User: The target is a DUF4440 domain-containing protein from Gammaproteobacteria.

Target sequence: MTQTARDVLLQWIDRVGRADPDAVLELYAEHATLLPTFSPHALASTQAISAYFHQLATRSNLQVELHGGSVREMQVGEYMFVLTGVYSFRFDVDEDNLTFPSRFTFVIDVSSARPILHHHSSQVPRTLS

Starting nanobody, numbered sequentially: QVQLQESGGGLVQPGGSLRLSCAASGLISDFNIMSWYRQAPGKERELVATTASLYDPEQYADSVKGRFTISRDNAKNTVSLQMNSLKPEDTAVYYCNLKEFVGGDFRSYWGQGTQVTVSS

The predicted pose of the binder on its target:
């Protein structure tokens, strides 16, 4: 086995942070599903997932920061993993760099060249302060 | 449709304190951020402070770190800015801002502003 589920997560973070939506799309299986942070739609086609990441890539100074201590990995089959955790999107809104934390779940087949089968990414509820 | 109401501005001596408050009303999505900005005469509007999340701390402009504290009451959609050790360079109109994600993009709402003047 030449890749791990964590390798897939780190590749996803790097490719999104480089604003390279075609490279991001290469990680998703043909029939993958995505529930993304910045769209109200459940996306279930290559075309819809591609459009989402192309739109996201238009944000200036786009970065993704992984909260590494939040990551949990569960093996659910010989090559099948579920990763959960938190990352933060960072990009400019009205010329100010702002941070948008999101909870994620990835379902990953590490035996596949397109390993992401399902991705759920949703905002973290507002904190009380 | 979102309305913001600031309060708490005024005239204060150097070294003094003020507490600004901003209440948001109207239909507000759960995916929103509240912030304080300020604009001094002849200068561009600048971000002063942005509220924290569970995983990301409050953010402050370098010029106010250690002196200003932002807080938010999520149940009331109210944000406050505690300003301590005020300096003449803090003199500005302070604006409350709410950014919400709706319809695939961010919408930004501004209050009318509240004047803070720091002078002897």
């Amino acid at each position: 086995m030449t890749q791990t589920a964590r390798d897939v997560l780190l590749q996803w973070i790097d490719r999104v942070g480089r604003a390279d939506p075609d490279a991001v799309l290469e990680l998703y299986a043909e029939h993958a599903t995505l529930l993304p942070t910045f769209s109200p739609h459940a996306l279930a086609s290559t075309q819809a997932i591609s459009a989402y990441f192309h739109q996201l890539a238009t944000r200036s100074n786009l970065q993704v920061e992984l909260h590494g201590g939040s990551v949990r990995e569960m093996q659910v089959g010989e090559y099948m993993f579920v990763l959960t955790g938190v990352y933060s999107f960072r990009f400019d809104v009205d010329e100010d760099n702002l941070t948008f934390p999101s909870r994620f779940t990835f379902v990953i087949d590490v035996s596949s060249a397109r390993p992401i089968l399902h991705h759920h990414s949703s905002q973290v509820p507002r904190t009380l302060s | 449709q979102v309305q913001l109401q600031e309060s708490g501005g005024g005239l204060v001596q150097p070294g003094g304190s003020l507490r600004l408050s901003c209440a948001a009303s109207g239909l507000i999505s759960d995916f929103n951020i509240m912030s304080w900005y300020r604009q001094a005469p002849g200068k561009e509007r600048e971000l002063v402070a942005t509220t924290a999340s569970l995983y990301d701390p409050e953010q402050y402009a370098d010029s106010v770190k250690g002196r200003f504290t932002i807080s938010r009451d999520n149940a009331k959609n109210t944000v406050s800015l505690q300003m301590n050790s005020l300096k003449p360079e803090d003199t500005a109109v302070y604006y409350c801002n709410l950014k919400e994600f709706v319809g695939g993009d961010f919408r930004s709402y501004w209050g009318q502003g509240t004047q803070v003047t720091v002078s002897s």

Model: The structures here are computed rather than measured, and so is every verdict on whether a change helps binding, hurts it or leaves it alone.

User: What happens with F31I, N32W and F106W in the nanobody?

Model: In CDR1, F31 rests against target T37, F38, F100 and Q123, and N32 hydrogen-bonds to target R126. In CDR3, F106 contacts target R59, F91, V93 and F100. The modelled interaction gets weaker, and the mutant has no reliable placement. The tryptophans may be too bulky, though no change is tested alone.

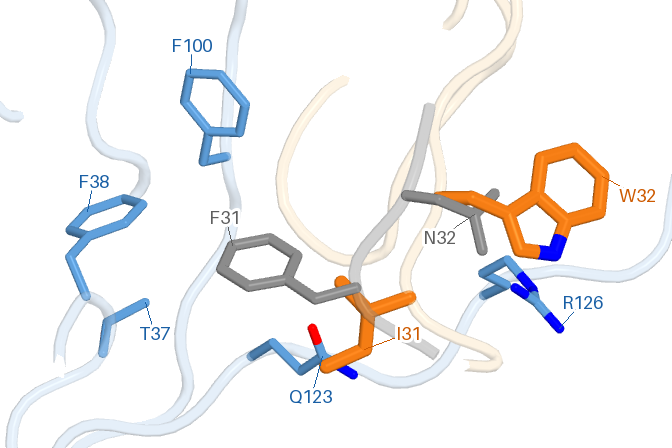
F31I and N32W are overlaid on the starting pose near target F38, F100 and R126, with old side chains gray, new ones orange and target residues blue. Here and below, any dashes link polar atoms that lie close in one sampled model; the description keeps to bonds found in a majority of the models.

User: And D30V with S53A?

Model: D30 grazes target Q123 and R126, while S53, in CDR2, lies against target P101. Predicted binding weakens, with no dependable pose. Both changes remove polar groups, which might matter along this partly polar surface.

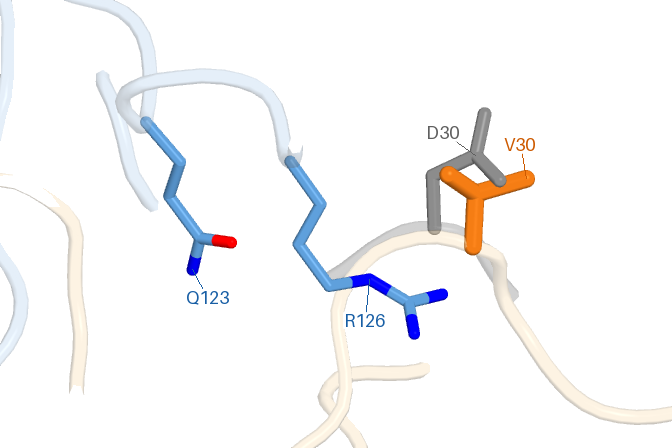
D30V is shown with target Q123 and R126.

User: What about F31Y, T50Q and F106Y?

Model: The phenylalanines both touch target F100, and T50 brushes target L98. This mutant is weaker in the model, which cannot place it confidently. Each change brings a polar group toward hydrophobic residues, where shedding water may be costly.

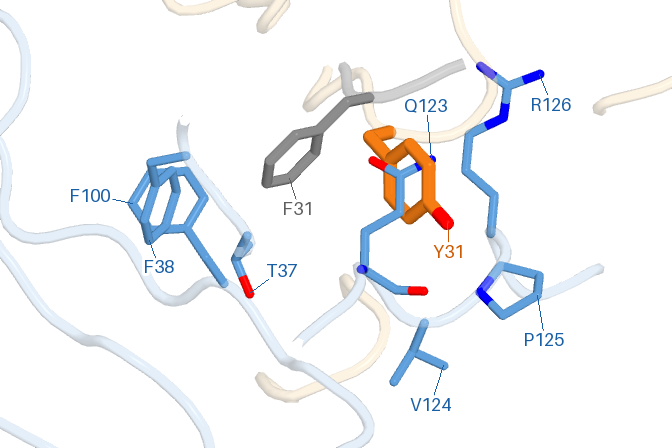
F31Y is overlaid on the starting pose near target T37, F38, F100 and Q123.

User: How do F101W and D105Q fare in CDR3?

Model: F101 leans on target F38, and D105 forms a salt bridge with target R59. The modelled interaction weakens, and its geometry is uncertain. Neutral glutamine cannot keep the charge pairing, and the larger ring may also fit poorly.

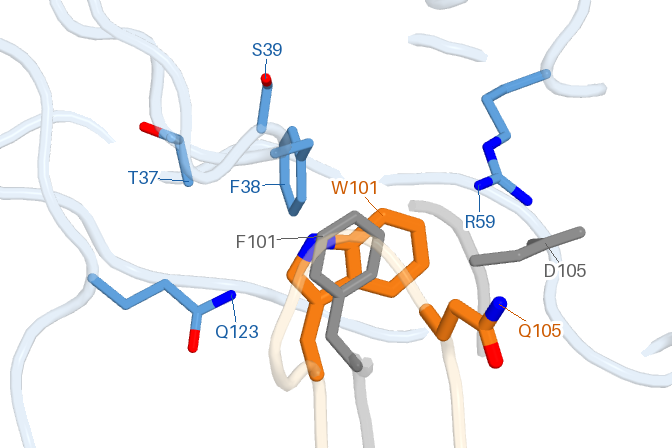
F101W and D105Q are shown with target F38 and R59.

User: What do F31L and T50L do?

Model: F31 sits on the target patch around F38 and F100, and T50 only just reaches target L98. The modelled interaction gets stronger, making this the best design so far. L31 keeps only target Q123, while L50 settles against target L98. The pose shifts: binder T51 and the A52 backbone hydrogen-bond to target R126, though the contact of S53 with target P101 and the bond from D56 to target S88 disappear. Better hydrophobic packing at 50 is a plausible cause, but the changes share the credit.

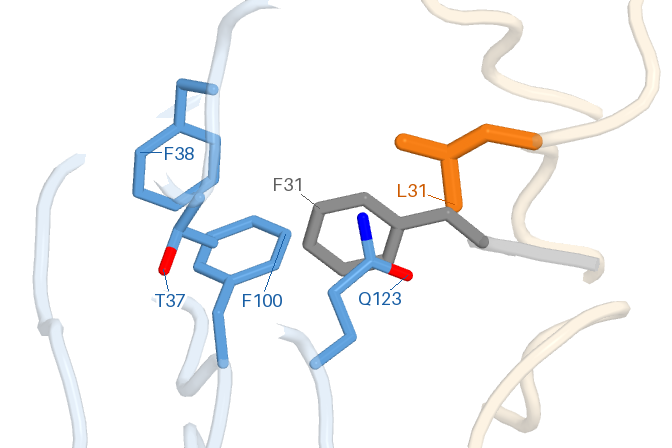
F31L is shown with target T37, F38, F100 and Q123.

User: Building on that, what about D30S and L54N?

Model: D30 now has no lasting target contact, and L54 shares a backbone hydrogen bond with target R126. Predicted binding becomes much weaker, without a trustworthy pose. That bond needs no particular side chain, so the contacts leave the loss unexplained.

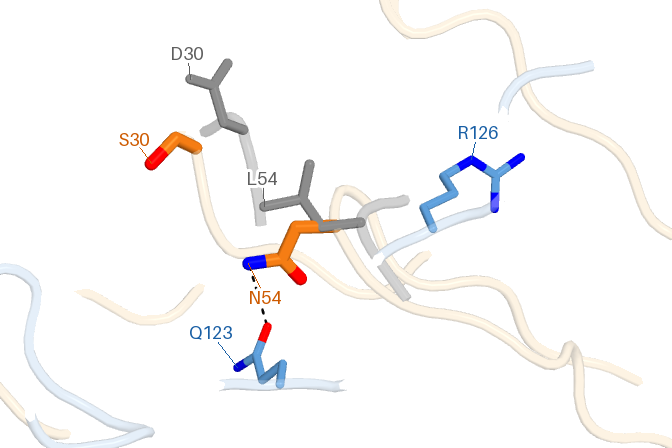
L54N and D30S are shown with target Q123 and R126.

User: And T51I, D56Y and F106L?

Model: T51 hydrogen-bonds to target R126. D56 makes a salt bridge with that arginine and hydrogen-bonds to target T127, while F106 lies on target F91, V93 and F100. The modelled interaction is far weaker, and no clear pose emerges. Losing a hydroxyl, a charge and an aromatic ring together probably undermines both polar and hydrophobic contacts.

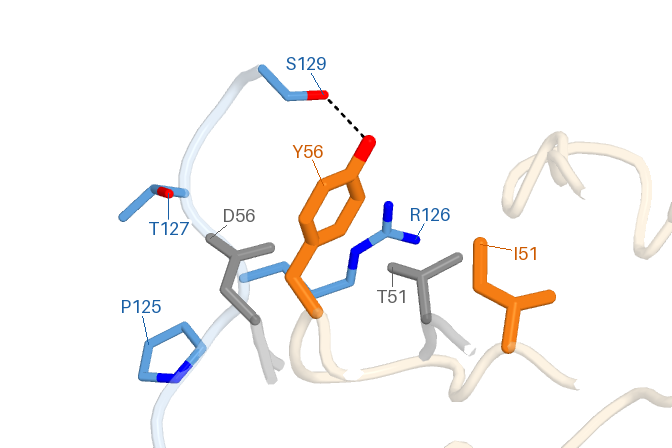
D56Y and T51I are shown with target R126 and T127.

User: What if L54N comes with E58D?

Model: L54 has its backbone bond to target R126, and E58 makes no steady contact. The prediction is for weaker binding, with the placement unresolved. L54N is common to this mutant and the earlier pairing with D30S, which casts suspicion on asparagine, perhaps through the shape of CDR2.

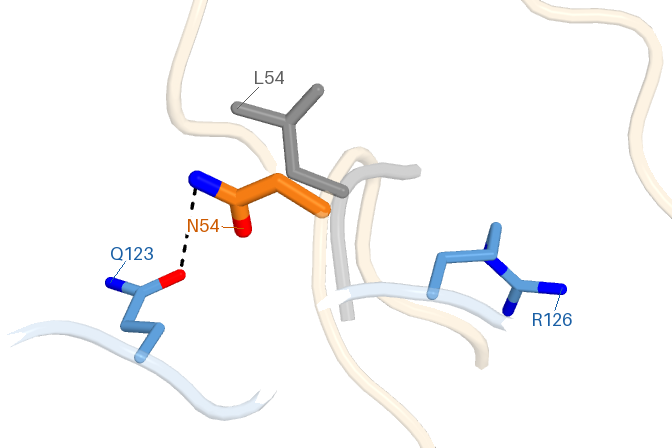
L54N is shown with target Q123 and R126.

User: How about D30S, I33V and V102R?

Model: I33 touches target F100, while neither D30 nor V102 holds a contact. The modelled interaction gets much stronger, and this becomes the best design so far. S30 hydrogen-bonds to target Q123 and, through its backbone, to target R126. V33 meets target L98 as well as F100, and R102 finds no steady partner. In the shifted pose, L31 regains target F38 and S53 regains target P101, while T51 and A52 release target R126. Smaller side chains may let CDR1 seat better, although no single change can be credited.

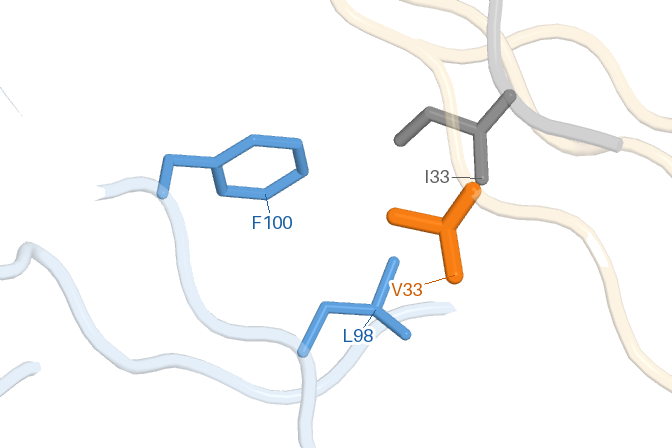
I33V is shown with target L98 and F100.

User: From there, what do L54G and G104F do?

Model: L54 skims target V124, and G104 lightly touches target Q55 and R59. Modelled binding turns much weaker. G54 has no stable contact, while F104 presses against target F38, Y52, Q55 and L56. However, the pose moves, and CDR1 loses the S30 backbone bond to target Q123, the L31 contact with target F38 and the V33 contact with target L98. The new ring may pry CDR1 away, or glycine may loosen CDR2.

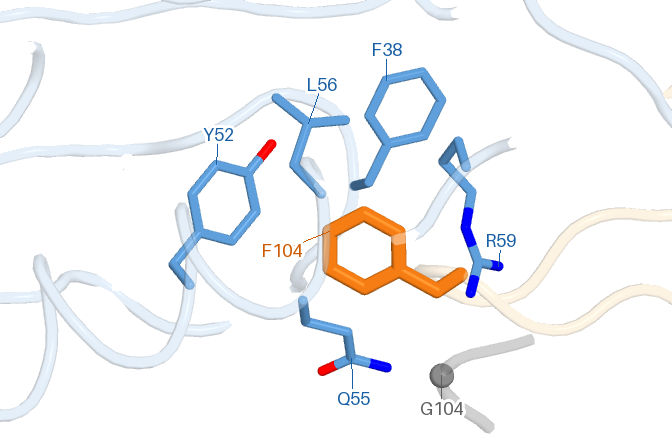
G104F is shown with target F38, Y52, Q55, L56 and R59.

User: What about S30T and L31T?

Model: S30 bonds to target Q123 and R126, and L31 nestles against target T37, F38 and Q123. The result is a far weaker modelled interaction, with no settled pose. Threonine branches close to the backbone, which could distort the loop, and it offers target F38 less hydrophobic surface than leucine.

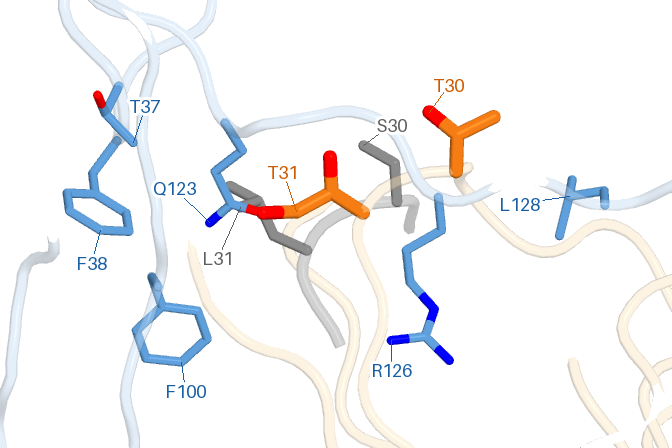
L31T and S30T are shown with target T37, F38, Q123 and R126.

User: And L31W with F101Y?

Model: L31 and F101 both contact target F38, with L31 also reaching target T37 and Q123. Predicted binding is much weaker, and the pose is undetermined. Enlarging both side chains could crowd their shared partner.

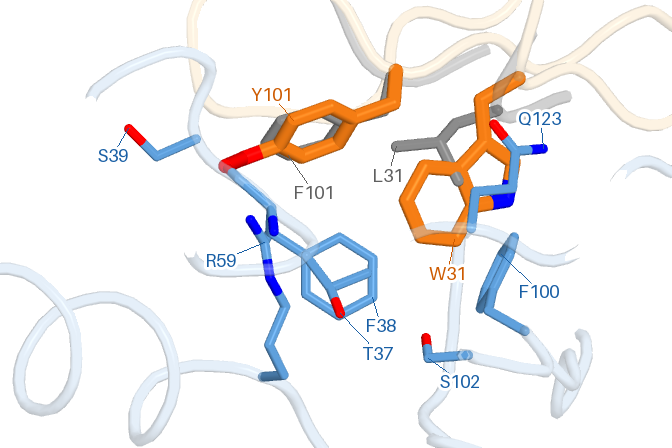
L31W and F101Y are shown with target T37, F38 and Q123.

User: What happens with F101L and D105Q?

Model: F101 sits against target F38, and D105 pairs with target R59. The modelled interaction weakens sharply. L101 still touches target F38, but Q105 merely grazes target Q55, and the salt bridge is gone. New framework contacts with target E95 and D96 appear, while binder D56 loses its bond to target S88. The missing charge pair is a likely contributor, though leucine may also be a poor substitute for the ring.

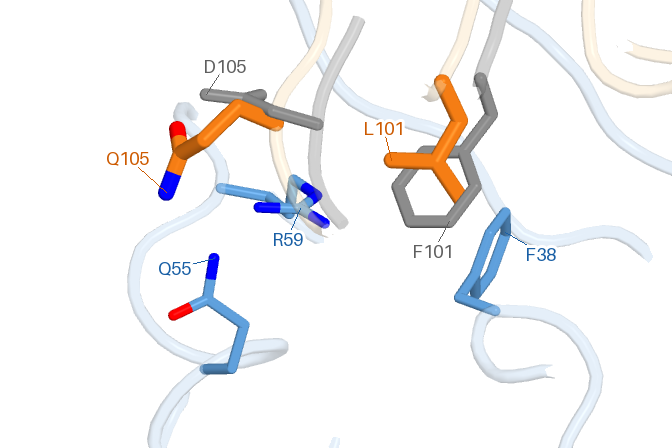
F101L and D105Q are shown with target F38, Q55 and R59.

User: How do L31S, S53M and F106L turn out?

Model: L31 covers target T37, F38 and Q123, S53 meets target P101, and F106 lies among target R59, F91, V93 and F100. Binding is predicted to be far weaker, with no convincing pose. Shrinking 31 and 106 probably sacrifices hydrophobic contact, and methionine may lack room at 53.

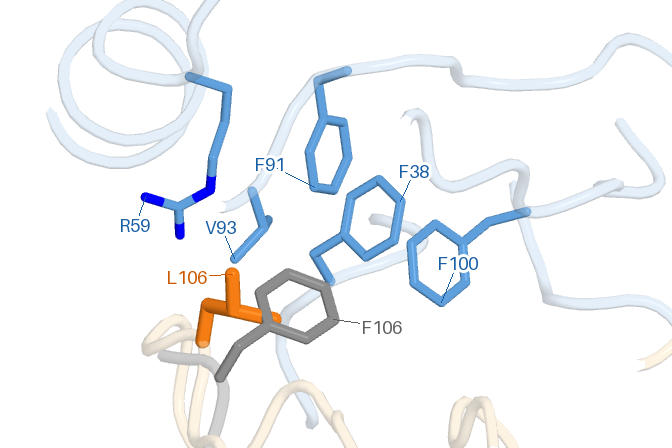
F106L is shown with target R59, F91, V93 and F100.

User: What about S53K, L54F and F101Y?

Model: S53 adjoins target P101, L54 brushes target V124, and F101 touches target F38. A much weaker modelled interaction follows, and the mutant cannot be placed reliably. Every change adds bulk, and lysine also brings positive charge toward a region containing target R126, so crowding or repulsion may contribute.

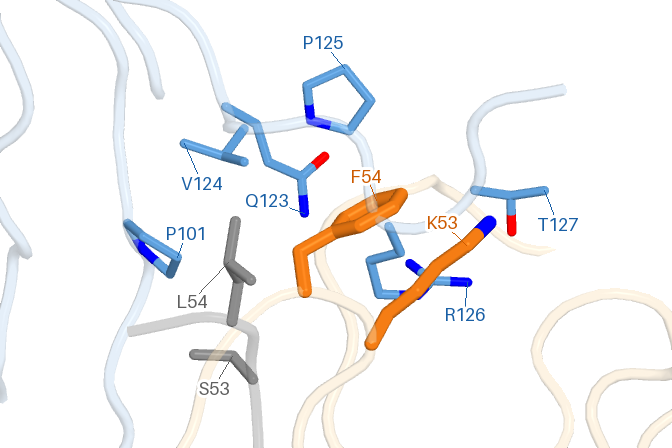
L54F and S53K are overlaid on the earlier pose near target P101, V124 and R126.

User: And L50Y with Y55M?

Model: L50 contacts target L98, and Y55 spreads across target H67, V86, P101 and V124. Computed binding weakens greatly, leaving the pose in doubt. Flexible methionine may cover that patch less well than a flat ring, while tyrosine could be too large at 50.

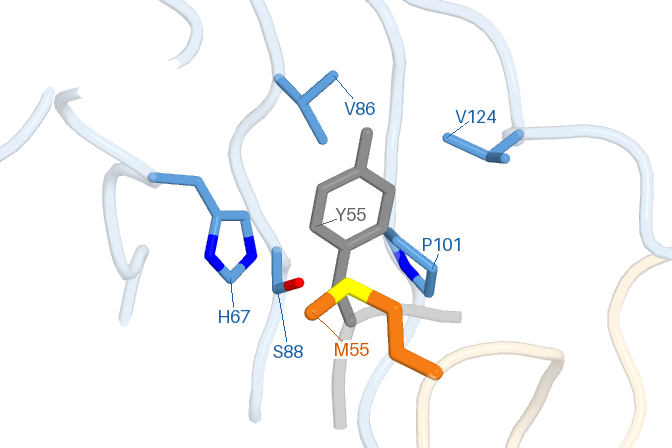
Y55M is overlaid on the earlier pose near target H67, V86, P101 and V124.

User: What do L50M, S53I and F106I do?

Model: L50 meets target L98, S53 meets target P101, and F106 occupies the patch around target F91, V93 and F100. The modelled interaction gets much weaker, with no secure pose. The new side chains are all hydrophobic, so shape is a likelier problem than polarity.

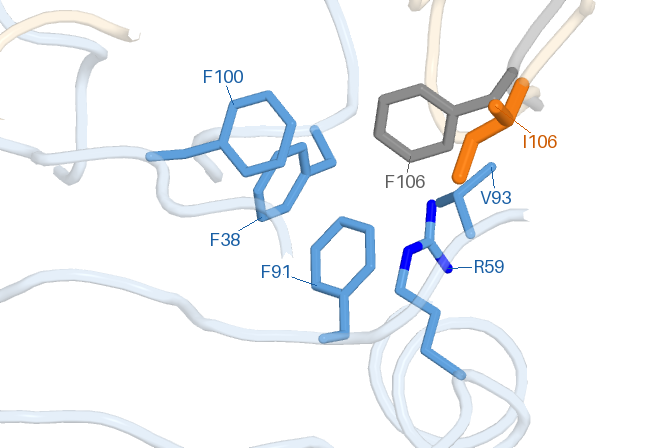
F106I is shown with target R59, F91, V93 and F100.

User: What about T51S and E58D?

Model: Neither of these CDR2 residues steadily touches the target in the best design so far. The modelled interaction strengthens, and both changes are kept. S51 and D58 also lack lasting contacts, but binder Y37 and K99 now rest against target D96, and F106 reaches target L98. The effect is presumably indirect, and the contacts do not show how it arises.

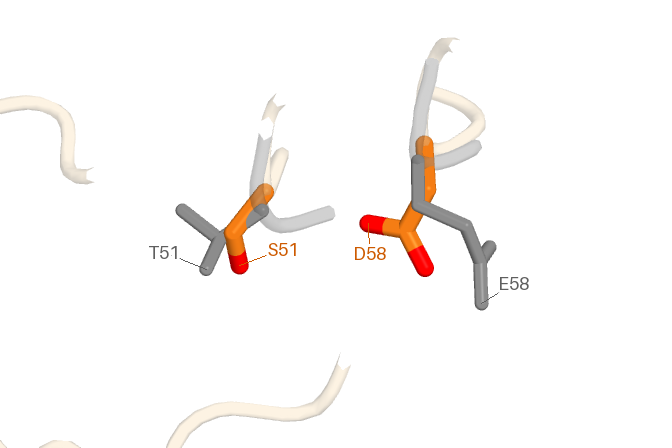
T51S and E58D are shown, with no target residue close enough to be drawn.

User: Which design is best overall, and what does this target want?

Model: The best carries D30S, F31L, I33V, T50L, T51S, E58D and V102R. It has a confidently modelled interface and far stronger predicted binding than the start.

Final sequence: QVQLQESGGGLVQPGGSLRLSCAASGLISSLNVMSWYRQAPGKERELVALSASLYDPDQYADSVKGRFTISRDNAKNTVSLQMNSLKPEDTAVYYCNLKEFRGGDFRSYWGQGTQVTVSS

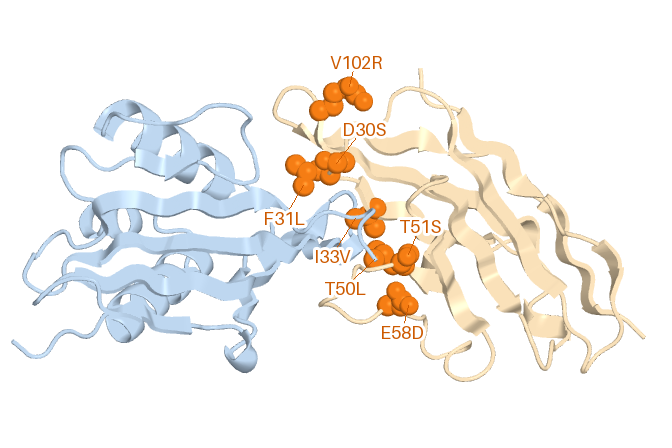
The final complex has the target in pale blue and the binder in pale orange, with side chains that differ from the start as orange spheres.

The predictions favor a hydrophobic center on target F38, F91, V93, L98 and F100, covered by modest aliphatic side chains at binder 31 and 33 and phenylalanines at 101 and 106. Beside it, they favor a small S53 against target P101 and an aromatic Y55 across target H67, V86 and V124.

Polar partners surround that center. Binder S30 bonds to target Q123, and binder S30, N74 and N77 to target R126. Binder Y37 and K99 engage target D96, while the acidic binder residues D56 and D105 pair with target R90 and R59.

Since changes always come in groups, the cautions are inferences. The predictions favor keeping L54 and those acids, and avoiding polar or oversized residues at 31, bulk at 53, and replacement of the rings at 55, 101 and 106. They also argue against adding contacts, as with F104, if CDR1 loses its hold in the process.